# Side-chain changes in a nanobody against a DUF370 protein

The surface this nanobody covers is made of two loops, one face of a helix and parts of neighbouring strands. It combines hydrophobic side chains with charged groups and exposed backbone. The target is a DUF370 domain-containing protein from Clostridia, and the sequence may represent just one domain.

Target sequence: MYLHVGTGKIVRKKEIIGIFDLDKTTISPITKNFLSQSEKNGKVCSVNNDIPRSFVLTENGMIYISQISSQAITARAEKR

Starting nanobody: EVQLVESGGGLVQAGGSLRLSCVASGITLANNLNAWYRQPPGNERDWVATIFLSKTFYADSVKGRFTVSRDNAKNTLYLQMNSLEPEDTATYYCWDQDNDIWGQGTLVTVSS

The two are predicted to dock like this:
Amino acid sequence: MYLHVGTGKIVRKKEIIGIFDLDKTTISPITKNFLSQSEKNGKVCSVNNDIPRSFVLTENGMIYISQISSQAITARAEKR
Amino acid sequence: EVQLVESGGGLVQAGGSLRLSCVASGITLANNLNAWYRQPPGNERDWVATIFLSKTFYADSVKGRFTVSRDNAKNTLYLQMNSLEPEDTATYYCWDQDNDIWGQGTLVTVSS
Repeated sequence: MYLHVGTGKIVRKKEIIGIFDLDKTTISPITKNFLSQSEKNGKVCSVNNDIPRSFVLTENGMIYISQISSQAITARAEKR
Repeated sequence: EVQLVESGGGLVQAGGSLRLSCVASGITLANNLNAWYRQPPGNERDWVATIFLSKTFYADSVKGRFTVSRDNAKNTLYLQMNSLEPEDTATYYCWDQDNDIWGQGTLVTVSS
């Protein structure tokens, strides 16, 4: 199962570790530090230039910043 | 006390430039998701630009003309606005998503 995370970027559903909201959810200091270190290691990708609403963490450590809400990505992941 | 204070608004002619500042106190902006929104007279508040980590994101209407940046040492968010157009006339607000805090706004008026 593949999921679109925006602008033709797809990931395998089983590679997703987590889907995180950027609209209304506070990100912990530990998570912020992880994101900052991941960016320094070239592991953060913005899938397009639109308003960031979510980020997706995958098993290989890549983080995708997406304009699609965390709720919408989760709903896509639940479809067959 | 936690607050965001915008400054740098004013009257400018079309084609001109302005730089908005948003100084945070009581919170630290570094690595937060920070954004600029604007509210044109009589309209809804619209997204303008976001900075998250070192990544920047722009509404199509401002792409190539506006630049968002953050100086973590000064705890200040900036919006550089170039090639201003009359439709950019609005009250501009800065936002910190982590604390859900808005500034009180700074008015930008672009005359033709």

All structures and binding outcomes here are computed predictions, not measurements. Residues are numbered sequentially along each chain, without an antibody numbering scheme. Every change is in the binder, and each mutant is compared with the parent sequence, meaning the best design up to that point.

## Y58F

Tyr58 in the binder's CDR2 makes a backbone-to-backbone hydrogen bond with target Asn49. Replacing it with phenylalanine leaves predicted binding about the same. Phe58 keeps the bond, which needs only main-chain atoms, so the hydroxyl appears dispensable. The parent sequence stays.

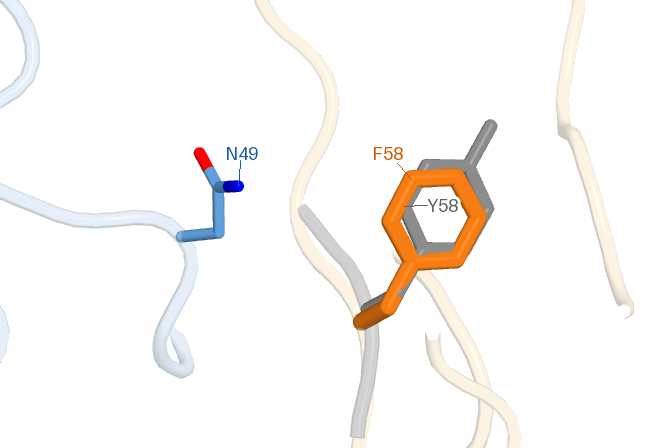
Y58F beside target Asn49, with the old side chain in gray, the new one in orange and the target in blue. Throughout, dashed lines are the polar contacts of just the one model drawn; the description keeps to bonds found in a majority of the models.

## F57Q

Binder Phe57, also in CDR2, lies against target Ser46, Asn49, Asp50, Pro52 and Ile65. With glutamine here, computed binding goes down sharply. The mutant has no reliable bound structure to inspect, but a flexible, polar amide is probably a poor substitute for a broad ring against proline and isoleucine.

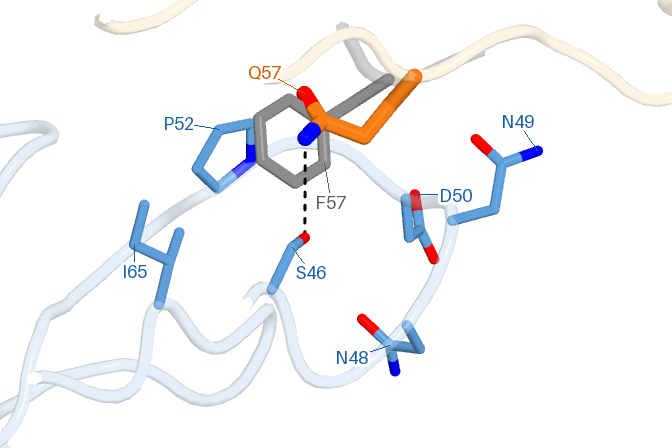
F57Q among target Ser46, Asn49, Asp50, Pro52 and Ile65.

## L33Y

In CDR1, Leu33 touches target Leu22. Changing it to tyrosine is predicted to strengthen binding, and this mutant becomes the parent sequence.

Tyr33 still meets target Leu22, reaches Asp23 and Pro52, and hydrogen-bonds to the Pro52 backbone. Nearby, binder Phe52 gains contact with target Leu35, while binder Gln97 loses target Leu22. The likely advantage is that tyrosine covers more surface and also brings a hydroxyl within reach of the main chain.

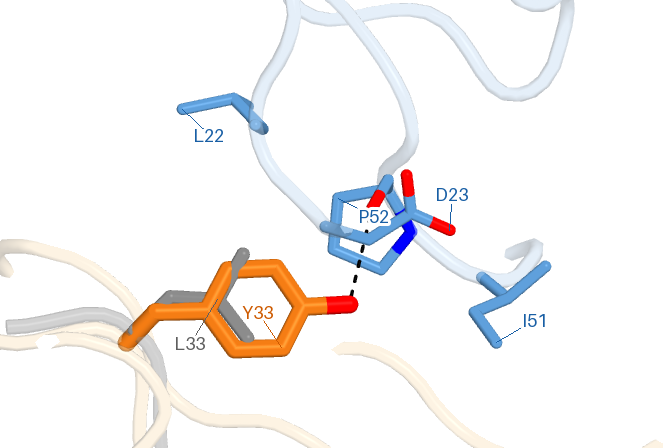
L33Y with target Leu22, Asp23, Ile51 and Pro52.

## F57Y and Y58D

Binder Phe57, on the patch around target Pro52 and Ile65, becomes tyrosine, while Tyr58, the backbone partner of target Asn49, becomes aspartate. Computed binding is essentially unchanged, and neither change is kept.

Tyr57 preserves the ring contacts and adds a hydrogen bond to target Ser46, and Asp58 adds one to target Asn49. Such bonds may only repay the cost of taking polar groups out of water.

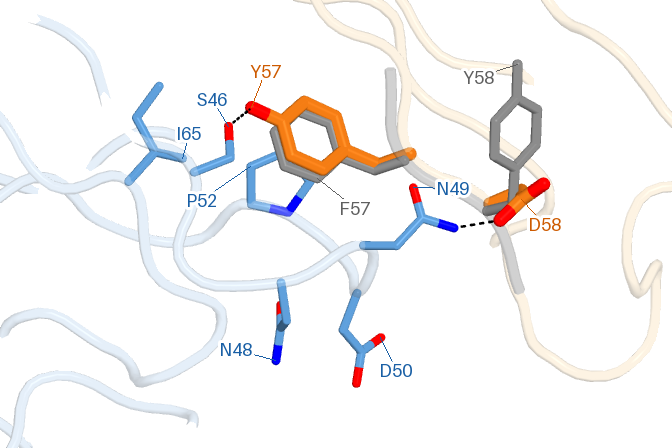
F57Y and Y58D near target Ser46, Asn49, Pro52 and Ile65.

## S54Y

Ser54 in CDR2 hydrogen-bonds to target Glu39 through both backbone and side chain. The tyrosine mutant is a poorer predicted binder. Tyr54 rests against the glutamate but makes neither bond, which suggests that the carboxylate needs a hydroxyl close to the binder's backbone.

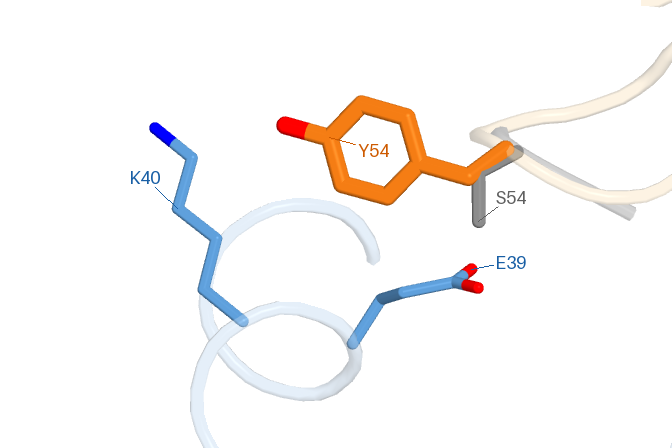
S54Y next to target Glu39 and Lys40.

## S54T and D100R

Here binder Ser54, bonded to target Glu39, becomes threonine, and CDR3 Asp100, which has no consistent target contact, becomes arginine. Predicted binding is stronger, and both changes enter the parent sequence.

Thr54 retains both hydrogen bonds and adds packing against Glu39, plausibly through its methyl group. Arg100 is long enough to hydrogen-bond to the backbone of target Lys24. Either change, or both, could account for the gain.

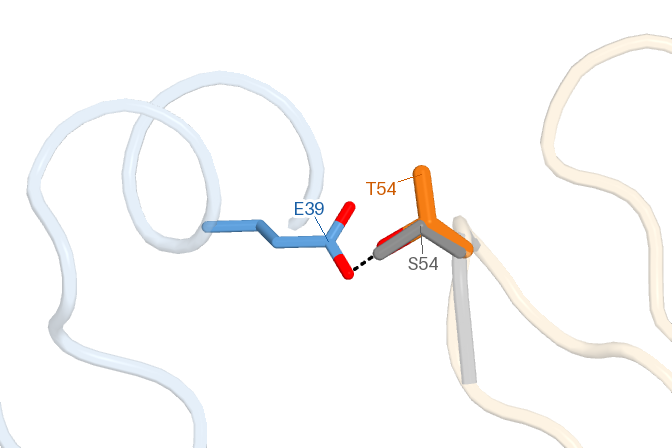
S54T beside target Glu39.

## A30E and F57Y

Ala30 in CDR1, with no persistent target partner, becomes glutamate, and binder Phe57, over target Pro52 and its neighbours, becomes tyrosine. Computed binding holds level, so the parent sequence stands. Glu30 finds no lasting contact either, and the bond from Tyr57 to target Ser46 again brings no evident benefit.

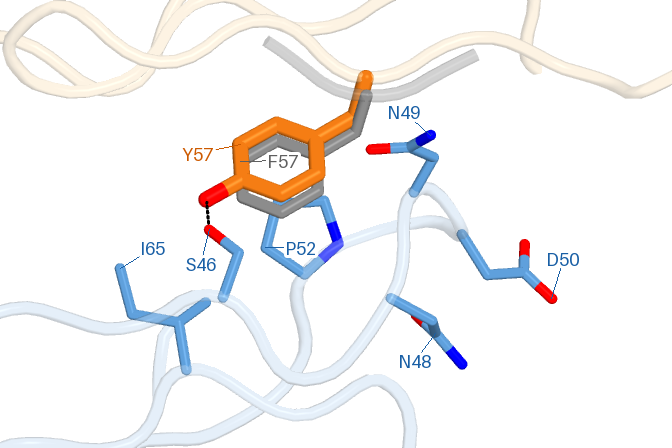
F57Y with target Ser46, Asn49, Asp50, Pro52 and Ile65.

## F57Q in the updated parent sequence

Glutamine again replaces binder Phe57 over target Pro52 and Ile65, now alongside Tyr33, Thr54 and Arg100 in the binder. The change is predicted to weaken binding greatly. No dependable complex emerges, so the contacts gained elsewhere apparently cannot make up for the ring.

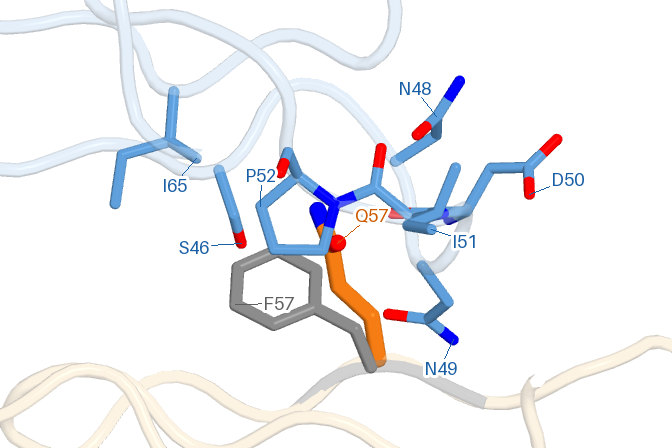
F57Q laid onto the earlier design's pose, near target Ser46, Asn49, Pro52 and Ile65.

## F57Y

On its own, this change adds just a hydroxyl to binder Phe57, whose contacts include target Ser46, Pro52 and Ile65. Predicted binding hardly moves, and phenylalanine stays. Tyr57 bonds to Ser46 and keeps the old contacts except Ile65. The ring shared by both residues seems to be what matters.

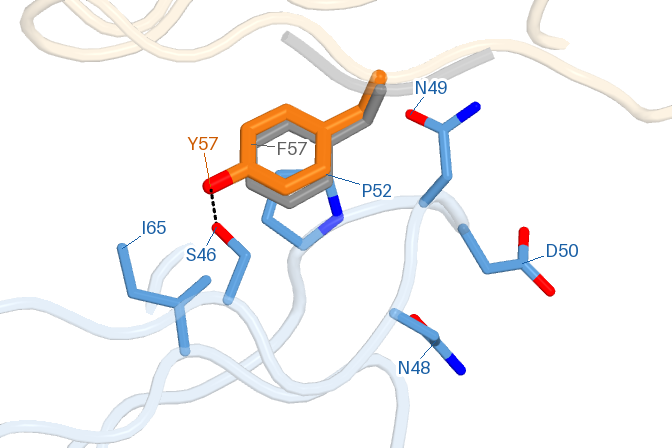
F57Y beside target Ser46, Asp50, Pro52 and Ile65.

## N31D and F52L

CDR1 Asn31, which only grazes target Lys32 and Ser36, becomes aspartate. CDR2 Phe52, which sits against target Leu22, Ile27, Leu35 and Ile65, becomes leucine. Computed binding goes up, and the pair is carried forward.

Asp31 lies against target Lys32, a suitable partner for its negative charge, and hydrogen-bonds to Ser36. Leu52 makes only light contact, but binder Tyr33, Gln97 and Asp98 now all reach target Ile27, while Asp98 gives up its salt bridge to Lys32. The smaller leucine may let the loops settle differently, though its effect cannot be separated from that of Asp31.

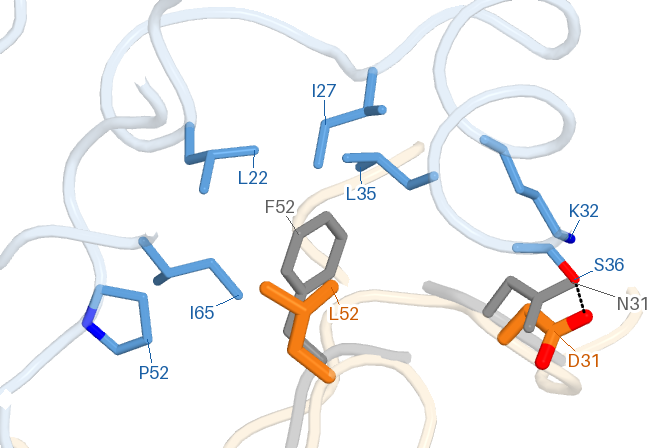
F52L and N31D with target Leu22, Ile27, Lys32, Leu35, Ser36 and Ile65.

## Y33F and L52I

Binder Tyr33 now touches target Leu22, Ile27 and Pro52 and bonds to the proline's backbone, while binder Leu52 brushes target Leu22, Pro52 and Ile65. Making them phenylalanine and isoleucine gives a much poorer predicted binder.

Phe33 cannot form the hydroxyl's bond, and both new side chains contact target Phe55. The hydrogen bonds from binder Asp31 and Tyr58 also disappear. This suggests a shifted interface, which the missing hydroxyl or isoleucine's branching could cause.

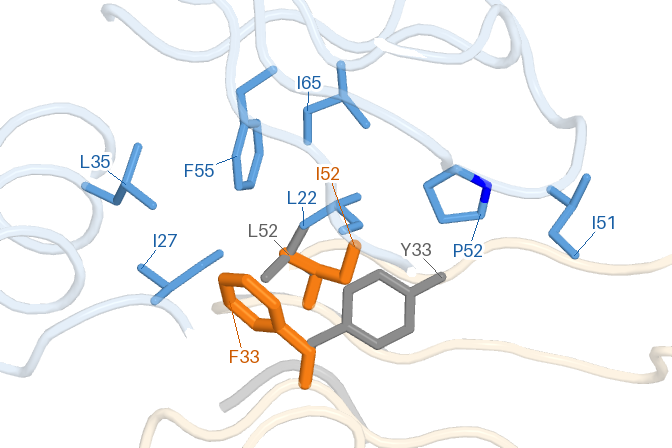
Y33F and L52I among target Leu22, Ile27, Pro52, Phe55 and Ile65.

## Y33E

Glutamate takes the place of binder Tyr33 among target Leu22, Ile27 and Pro52. Predicted binding is far weaker, and the nanobody cannot be placed with confidence. Removing the ring and putting a charge in this hydrophobic setting are probably both costly.

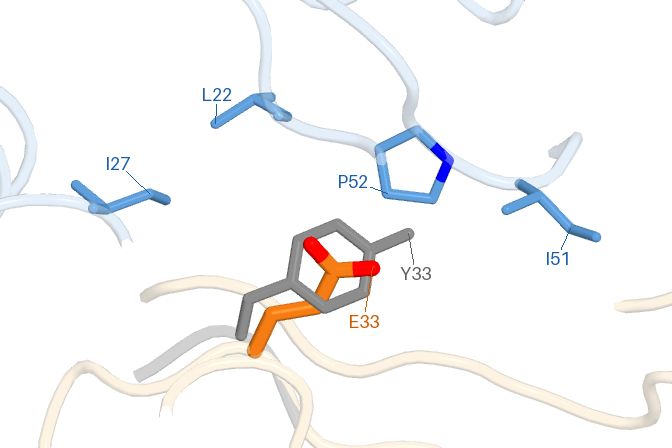
Y33E near target Leu22, Ile27, Ile51 and Pro52.

## Y33H

Histidine puts a smaller, more polar ring where binder Tyr33 spans target Leu22, Ile27 and Pro52. Computed binding goes down steeply. His33 keeps only Leu22, and CDR3 loses packing against target Thr26 and Ile27. Aromatic character alone seems insufficient without tyrosine's reach to the Pro52 backbone.

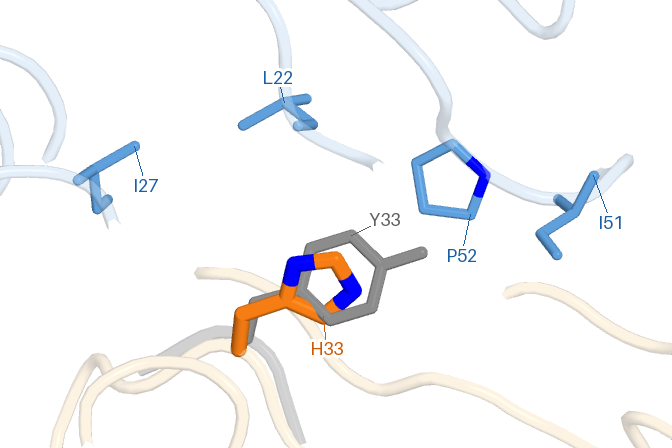
Y33H with target Leu22, Ile27, Ile51 and Pro52.

## L52W

Binder Leu52, in light contact with target Leu22, Pro52 and Ile65, becomes tryptophan. This is predicted to weaken binding.

Trp52 presses against target Leu22, Leu35, Phe55 and Ile65, and the salt bridge from binder Asp98 returns. However, binder Asp31, Tyr33 and Leu53 lose their packing with target Lys32, Ile27 and Ser36, respectively. The bulky ring appears to gain contacts at its neighbours' expense.

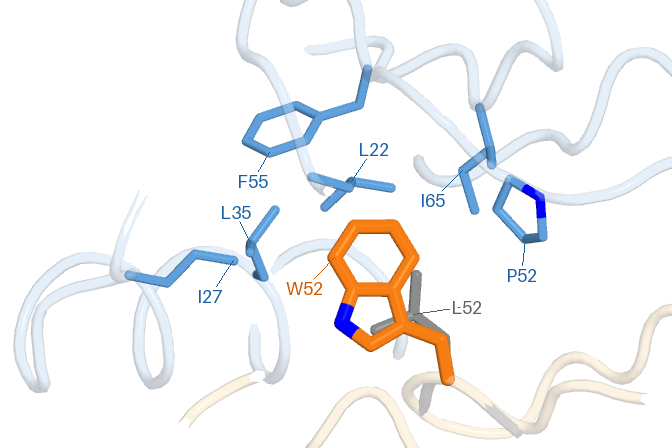
L52W among target Leu22, Ile27, Leu35, Phe55 and Ile65.

## D98F

Asp98 in CDR3 touches target Ile27, and their backbones share a hydrogen bond. With phenylalanine here, predicted binding is much as before, and the change is not adopted.

Phe98 keeps both interactions and adds contact with target Lys32. Elsewhere, binder Leu52 gains target Ile65, while binder Tyr33 and Gln97 lose Ile27. These and other shifts seem to cancel out.

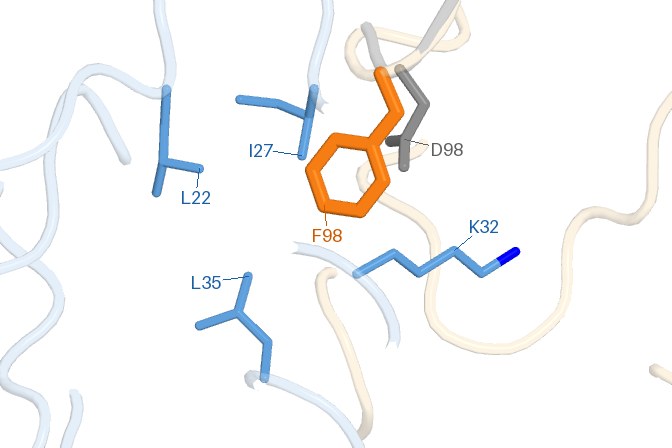
D98F near target Leu22, Ile27, Lys32 and Leu35.

## D31E and L52I

Binder Asp31, which engages target Lys32 and Ser36, is lengthened to glutamate, and Leu52, skimming the target's hydrophobic patch, becomes isoleucine. The mutant is a far poorer predicted binder.

Glu31 keeps the Ser36 bond but leaves Lys32, and Ile52 meets target Leu22. Binder Tyr58 and Gln97 lose their bonds to the backbones of target Asn49 and Thr25. Both Ile52 mutants lose the Asn49 bond, which casts suspicion on branching close to the backbone, although neither tests isoleucine alone.

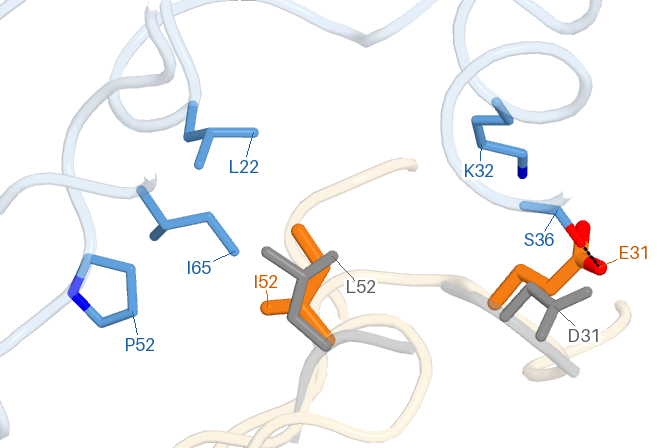
D31E and L52I with target Leu22, Lys32, Ser36, Pro52 and Ile65.

## A30F and F57N

Binder Ala30, whose backbone now bonds to target Lys32, becomes phenylalanine, and Phe57, on the patch around target Pro52, becomes asparagine. Computed binding goes down by a wide margin, leaving no trustworthy bound structure. The glutamine mutants point to the lost ring as the likely cause, but Phe30 may contribute.

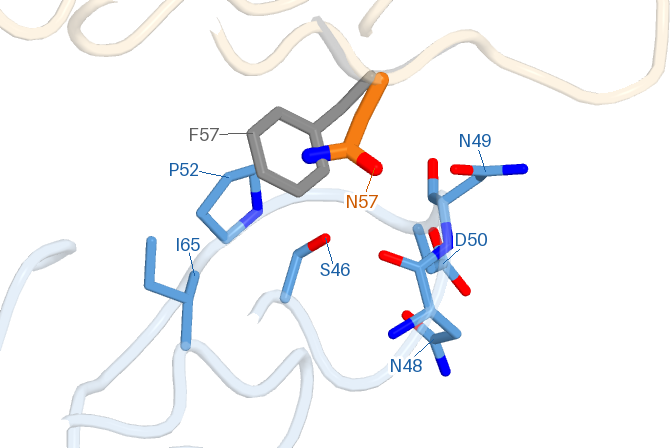
F57N laid onto the earlier design's pose, beside target Ser46, Asn49, Pro52 and Ile65.

## Y33I and F57L

Binder Tyr33 and Phe57, whose rings both touch target Pro52, become isoleucine and leucine. Predicted binding is much weaker.

Ile33 contacts target Ile27 and Leu35 and has no bond to Pro52. Leu57 retains only target Pro52 and Ile65, and binder Asp31, Tyr58 and Gln97 lose hydrogen bonds. Hydrophobicity alone apparently cannot replace the pair of rings, though each change's share is unknown.

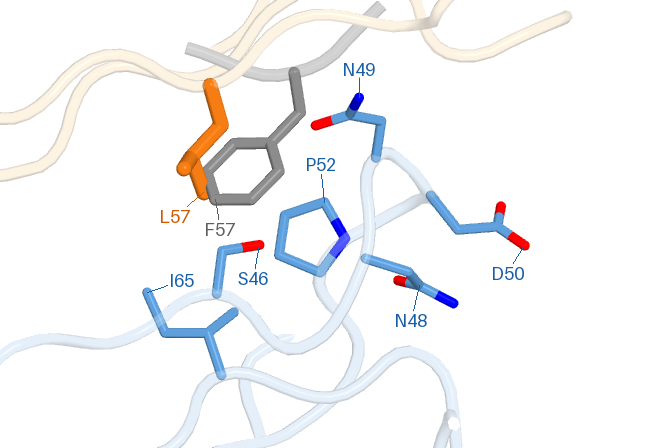
F57L among target Ser46, Asn49, Asp50, Pro52 and Ile65.

## The resulting design

The best design carries N31D, L33Y, F52L, S54T and D100R. It is a far better predicted binder than the starting nanobody, with a confidently modelled interface.

Final sequence: EVQLVESGGGLVQAGGSLRLSCVASGITLADNYNAWYRQPPGNERDWVATILLTKTFYADSVKGRFTVSRDNAKNTLYLQMNSLEPEDTATYYCWDQDNRIWGQGTLVTVSS

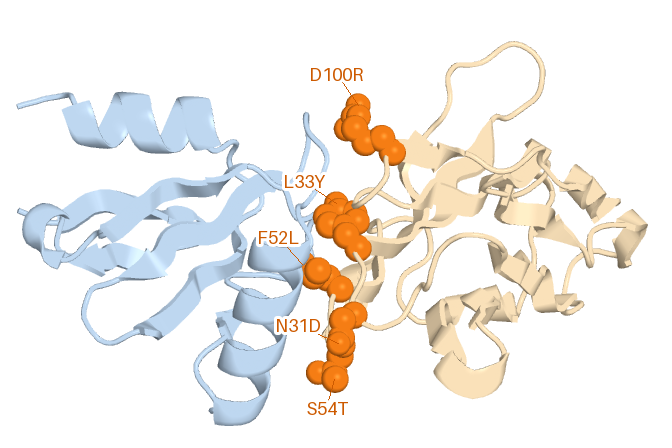
The final complex, with the target in pale blue, the binder in pale orange and side chains that differ from the start as orange spheres.

## What this target wants from a binder

The predictions favor two aromatic anchors around target Pro52. Binder position 33 does best with tyrosine, which covers target Leu22 and Ile27 while bonding to the proline's backbone. Position 57 accepts phenylalanine or tyrosine. Binder Trp47, Thr50, Leu53 and Gln97 supply further contacts, but their preferences are untested.

Along the target's helix, the predictions favor a small hydroxyl residue at binder position 54, facing target Glu39. Asp31 with Leu52 is favored as a pair, as is Thr54 with an Arg100 that reaches the target's Asp23 to Thr26 loop. Binder positions 58 and 98 bond through their backbones and tolerate the replacements tried.

The changes to avoid are polar amides at binder position 57, glutamate or histidine at 33, tyrosine at 54, tryptophan and possibly isoleucine at 52, and aliphatic replacements for both anchors together. An added contact does not by itself improve predicted binding, so each should be weighed against the contacts it displaces.